Interviewer: The site on this Mailhella response regulator mixes greasy side chains with exposed backbone and charged groups. How does a nanobody cover the greasy parts without leaving the polar ones unpaired? Its residues are numbered sequentially, without an antibody scheme.

The target is: MEALVITPRPDFWDALRPAFAAHEASLRCVPTLEEGYALLRTSRFDLALLDLDVDTDALRKAAIGVLSINAMVNMASVCGMGEEKFHSAMEGLGLIMDLPRTPDEADIGRLLEALRVIMG

The starting nanobody is: QVQLVETGGGLVQPGGSLKLSCAASGSTIRYDRMGWYRQAPGKQRELVATMAGNGATYSEDSVKGRFTISRDNAKNTVYLQMNSLKPEDTAVYYCNAARLSRNPKNYWGQGTQVTVSS

In silico complex, binder last:
């Protein structure tokens, strides 16, 4: 299982690599949305994790951009917007979950288990 | 809670066309990622085409340009238009709905046989 992480804070995600590995997953961090898009055009990822500090409208645009490259890629966000707001704002765009701004190992486990259900 | 039923399979000659239908019941599939998969004898099930909830599509290279996925939300139905069929397209075709929610679900139909032979 391969995850692409689009993030301005790679050290934060590096600290979570053991949590990903516990679920047989690896991650690759890139610093910008454009670099993320470039990798999605040339490599296959099971998950694109959008750790962007942006508003809901910009997040929707980023997700639409991912789908325009590969409609099979699953996505998650890291905004902490709450479950009801997340589902109403992001419906139909392939985001499986919105994580808290500072996700922990349990959050990663919950995300990756949900991904396995969808991919099963 | 969602049930998927595929129809439209059959025997067709090489170069022919078929249109598969996947009717969903139980709840709307409007926002689901819908997909068509196929499984040939002795092979693993493989993705053919998919459509995200926003309408974006993806097709495997082996069928790109020949197969088209579409969705009619009013009929709660997904289609696969299959043109220029080849013997290697012979398989059971399955409809899939991936529902992204608090409790994600993955739904499969029972499949419809497509046989391309002279």

Designer: We can compare changes with the working design, the best so far. Every structure and binding outcome here comes from computation, not experiment.

Interviewer: The first trial pairs N54F with N106V. What do those asparagines do?

Designer: Binder Asn54, in CDR2, touches target Leu93 and hydrogen-bonds to Gly92, backbone to backbone. Asn106, in CDR3, bonds to the backbone of target Ile118. The variant scores far below the start and has no reliable placement. Losing polar side chains may hurt, but the changes cannot be judged separately.

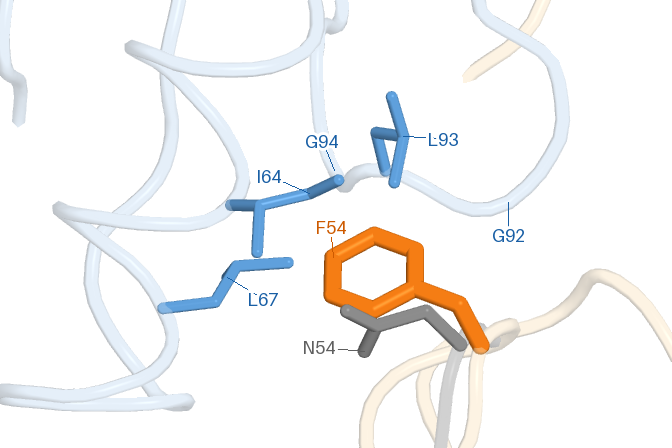
N54F, overlaid on the earlier pose near target Leu67, Gly92 and Leu93, with the old side chain gray, the new one orange and target residues blue. These views use one predicted model apiece and draw its polar contacts as dashes; the text goes by what most predictions agree on, which may be fewer bonds.

Interviewer: What about P104R, in CDR3?

Designer: Binder Pro104 rests against target Ile118. With arginine, binding is predicted to be weaker, and the pose is uncertain. A long, charged side chain probably suits this hydrophobic spot poorly, and proline may also brace the loop.

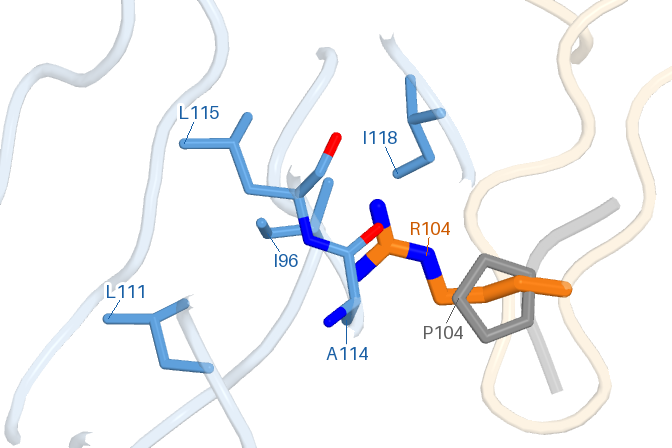
P104R, overlaid on the earlier pose near target Ala114 and Ile118.

Interviewer: And N106L alone, replacing the partner of target Ile118's backbone?

Designer: It scores below the working design, with no dependable pose. Leucine's side chain cannot hydrogen-bond, which is the likely cost.

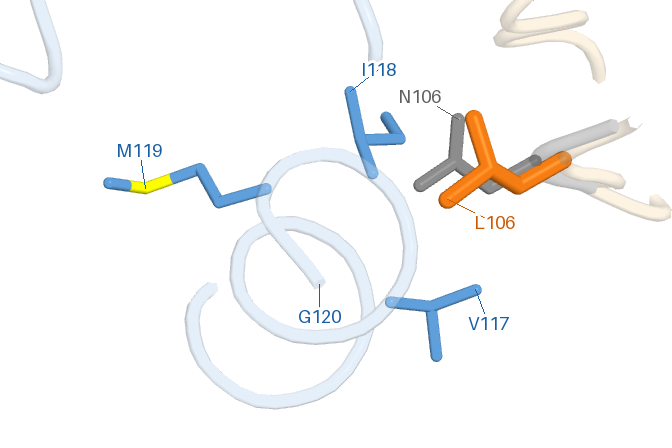
N106L, overlaid on the earlier pose near target Val117, Ile118 and Gly120.

Interviewer: Next come L100F and R102L, both in CDR3.

Designer: Binder Leu100 touches target Gly94, Ile96 and Ile118, while Arg102 forms salt bridges with Glu83 and Glu84. The pair is predicted to bind more tightly and joins the working design. Phe100 keeps the old contacts and adds Leu95. Leu102 lies against Glu83 without the salt bridges, and binder Asn106 gains a bond to the Gly120 backbone. Fuller hydrophobic coverage may outweigh exposed charge pairs, though neither change earns the credit alone.

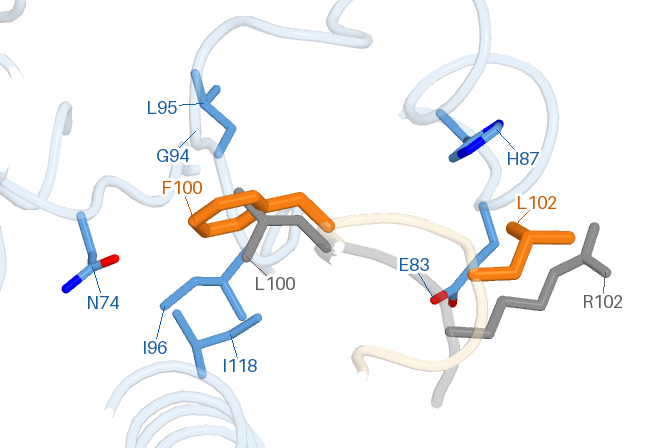
L100F and R102L beside target Glu83, Leu95, Ile96 and Ile118.

Interviewer: How does Y31R fare, in CDR1?

Designer: Binder Tyr31 lies across target Glu91 and Gly92. The variant is predicted to bind more weakly. Arginine makes a salt bridge with Glu91 but lets go of Gly92, so the charge pair apparently cannot replace a flat ring over this loop.

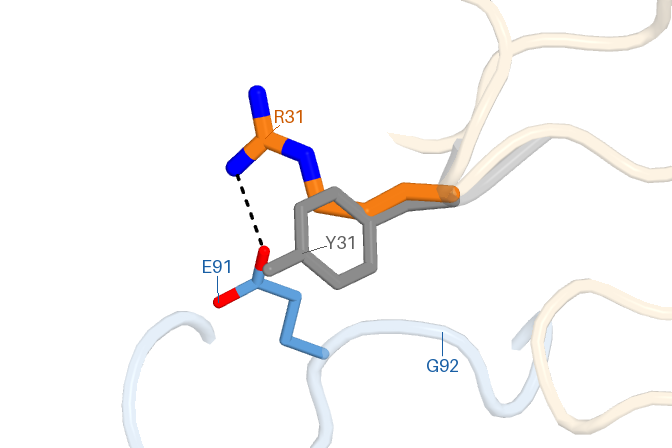
Y31R beside target Glu91 and Gly92.

Interviewer: Then A52M, where the binder's CDR2 alanine meets target Leu67?

Designer: That scores far below the working design. The pose shifts, and Met52 touches Gly94 instead. Binder Tyr31 loses Gly92, while Arg33 and Asn106 lose their bonds to the backbones of Met72 and Gly120. There seems to be too little room for methionine.

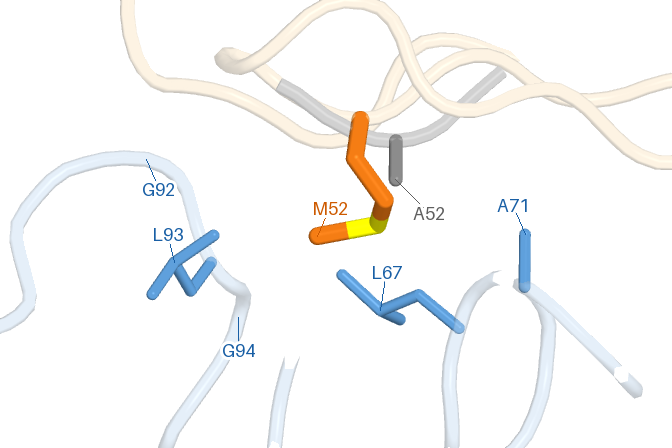
A52M near target Leu67 and Gly94.

Interviewer: Binder Ala56, also in CDR2, touches the same Leu67. What happens with A56Y?

Designer: Predicted binding is tighter, and the change is carried forward. Tyr56 keeps Leu67 and extends to Ile64 and Ser68. The ring probably covers helix surface that alanine leaves bare, so two alanines touching the same target residue can have very different room to grow.

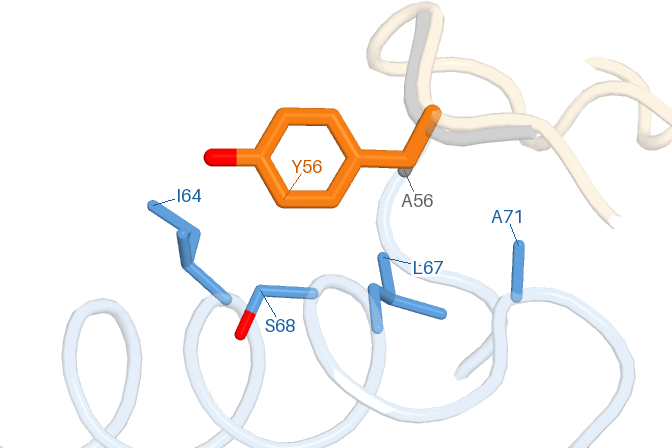
A56Y beside target Ile64, Leu67 and Ser68.

Interviewer: The next trial combines Y31D and F100Y.

Designer: Binder Tyr31 covers target Glu91 and Gly92, and Phe100 sits on the patch from Gly94 to Ile96, plus Ile118. This variant falls far below the working design in score and finds no convincing pose. Aspartate could repel Glu91, or the added hydroxyl could be awkward in a greasy site. The trial cannot tell which.

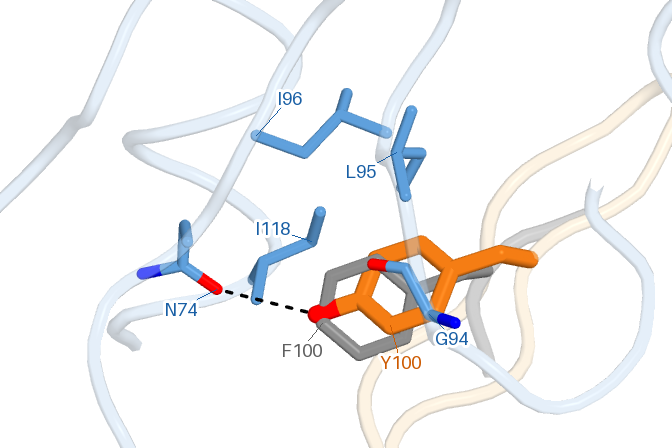
F100Y near target Gly94, Leu95, Ile96 and Ile118.

Interviewer: What does R33W do in CDR1?

Designer: Binder Arg33 hydrogen-bonds to target Asn74 and the Met72 backbone. With tryptophan, the nanobody is predicted to bind much more weakly, and its placement is unresolved. A rigid, bulky ring probably cannot reproduce arginine's reach and spread of hydrogen-bond donors.

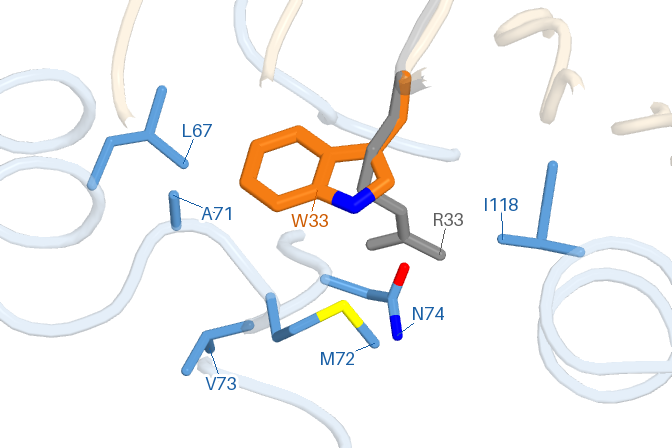
R33W, overlaid on the earlier pose near target Met72 and Asn74.

Interviewer: Back to the tyrosine over target Glu91 and Gly92: what about Y31N?

Designer: It scores below the working design. Asn31 touches both residues and even adds a hydrogen bond to Glu91, so the contacts alone do not explain the drop. As with arginine, a polar interaction may be worth less here than the ring's broad face.

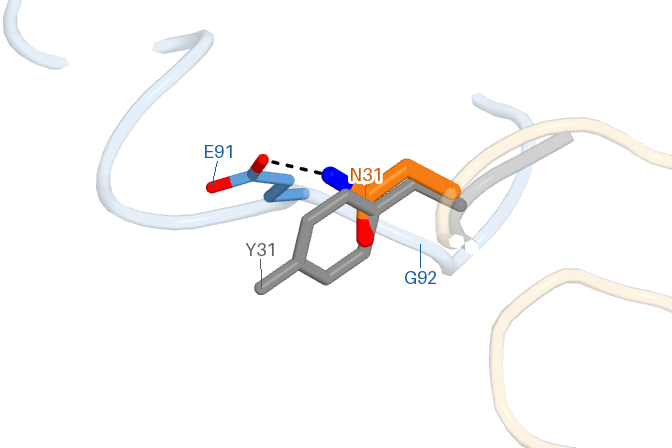
Y31N beside target Glu91 and Gly92.

Interviewer: And Y56G, at the binder tyrosine spanning target Ile64, Leu67 and Ser68?

Designer: Much weaker binding is predicted, without a trustworthy pose. Glycine offers the helix no side chain and may loosen CDR2. That fits the advantage of tyrosine over alanine.

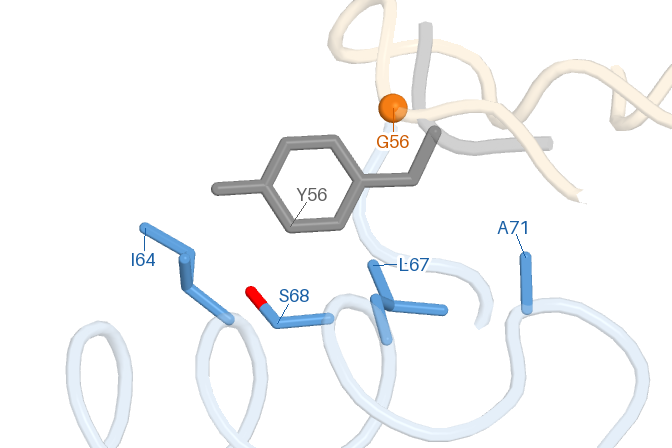
Y56G near target Ile64, Leu67 and Ser68.

Interviewer: Now N54Y, on its own.

Designer: Binder Asn54 touches target Leu93 and pairs with the Gly92 backbone. Tyrosine scores far below it, leaving the pose in doubt. That bond uses only main-chain atoms, but asparagine may favor the turn that positions them, or a ring may simply be too large. Either would also fit the earlier variant containing phenylalanine.

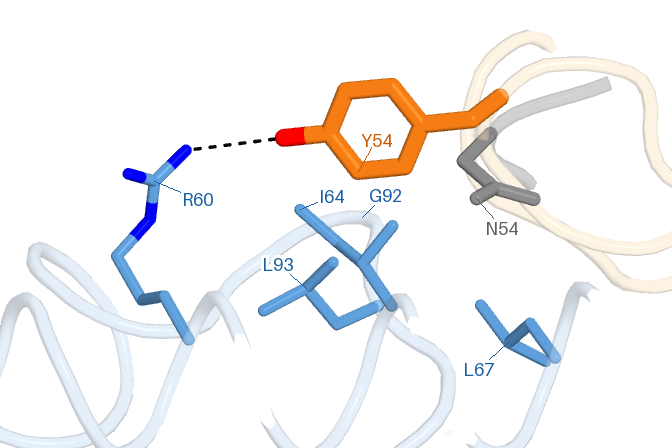
N54Y near target Leu67, Gly92 and Leu93.

Interviewer: What about A98Y, in CDR3?

Designer: Binder Ala98 only grazes target Ile118. The variant is predicted to bind far more weakly, and no clear binding mode emerges. A faint contact need not mean spare room, and tyrosine may crowd the target or its own loop.

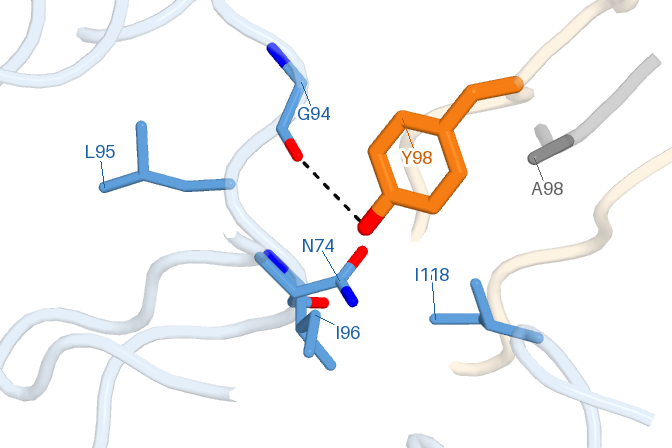
A98Y near target Asn74, Ile96 and Ile118.

Interviewer: The next change is Y58R, in CDR2.

Designer: Binder Tyr58 hydrogen-bonds to target Arg44 and leans on Asn70 and Met72. The variant scores far above the working design and replaces it. Arg58 keeps Asn70 and Met72 and adds a hydrogen bond to Asn70, although it sits near the like charge of Arg44. Elsewhere, binder Pro104 gains Ala114, and Asn106 settles against Gly120 while losing a bond to the Val117 backbone. The new bond and slight reseating may help, but they do not fully explain so large a gain.

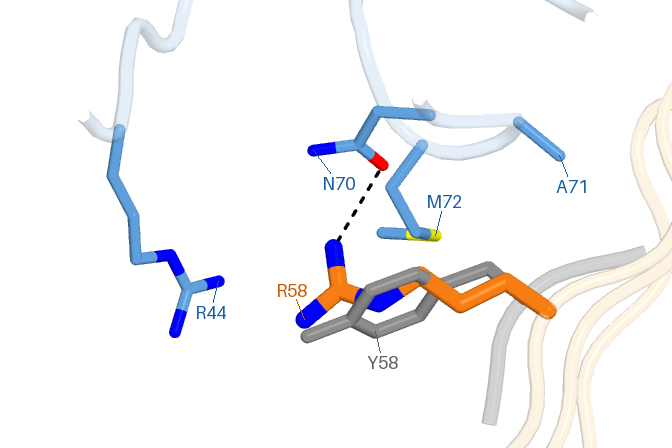
Y58R beside target Arg44, Asn70 and Met72.

Interviewer: How about N54E together with F100L?

Designer: Binder Asn54 holds target Gly92 and Leu93, and Phe100 now touches Asn74 as well as Gly94, Leu95, Ile96 and Ile118. The pair is predicted to bind much more weakly. Glu54 has no lasting target contact, and Leu100 keeps only Gly94 and Ile118. Binder Gly53 loses its backbone bond to Gly92, Tyr31 loses Gly92 too, and Ala52 leaves Leu67. New CDR3 contacts with target Met97, Val117 and Gly120 do not compensate. Both a disturbed CDR2 turn and thinner packing at position 100 could contribute.

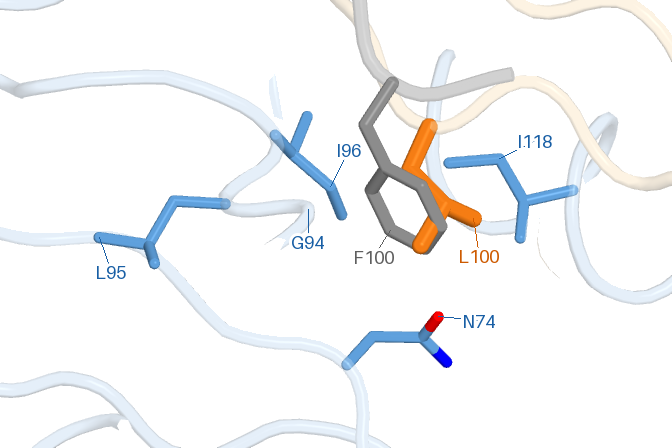
F100L near target Gly94, Leu95, Ile96 and Ile118.

Interviewer: And Y56G combined with N106S?

Designer: Binder Tyr56 covers target Ile64, Leu67 and Ser68, while Asn106 bonds to the Ile118 backbone and touches Gly120. The score lands far below the working design, with no credible pose. Y56G was already costly alone, so this says little about serine.

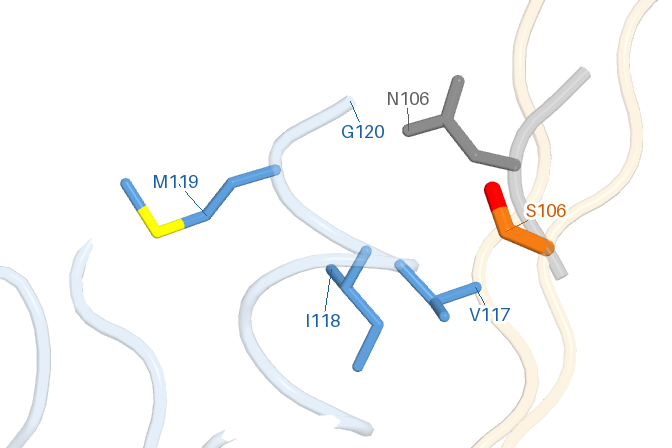
N106S near target Val117, Ile118 and Gly120.

Interviewer: Which design comes out best overall?

Designer: The one carrying A56Y, Y58R, L100F and R102L. It scores far above the start, and its interface is predicted with confidence.

Its sequence is: QVQLVETGGGLVQPGGSLKLSCAASGSTIRYDRMGWYRQAPGKQRELVATMAGNGYTRSEDSVKGRFTISRDNAKNTVYLQMNSLKPEDTAVYYCNAARFSLNPKNYWGQGTQVTVSS

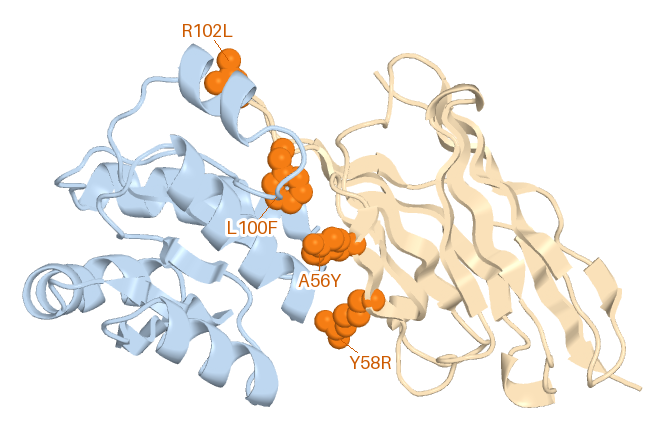
The final complex, with the target pale blue, the binder pale orange and side chains that differ from the start as orange spheres.

Interviewer: So what does this target want from a binder?

Designer: The predictions favor aromatic cover where there is room: binder Tyr56 on the helix around target Leu67, and Tyr31 over Glu91 and Gly92. They favor Phe100 on the patch around Ile96 and Ile118 together with Leu102 against Glu83 and His87, with Pro104 beside Ala114 and Ile118.

The favored polar partners are binder Arg33 for target Asn74 and the Met72 backbone, Arg58 for Asn70, and Asn106 for the Ile118 backbone. Binder Leu47 and Thr50 also enclose Met72, while Gly53 and Asn54 pair with the Gly92 backbone.

The predictions discourage bulk at binder positions 52, 54 and 98, glycine at 56, arginine at 104, and hydrophobic replacements for Arg33 or Asn106. They also discourage trading Tyr31's ring for a salt bridge or hydrogen bond.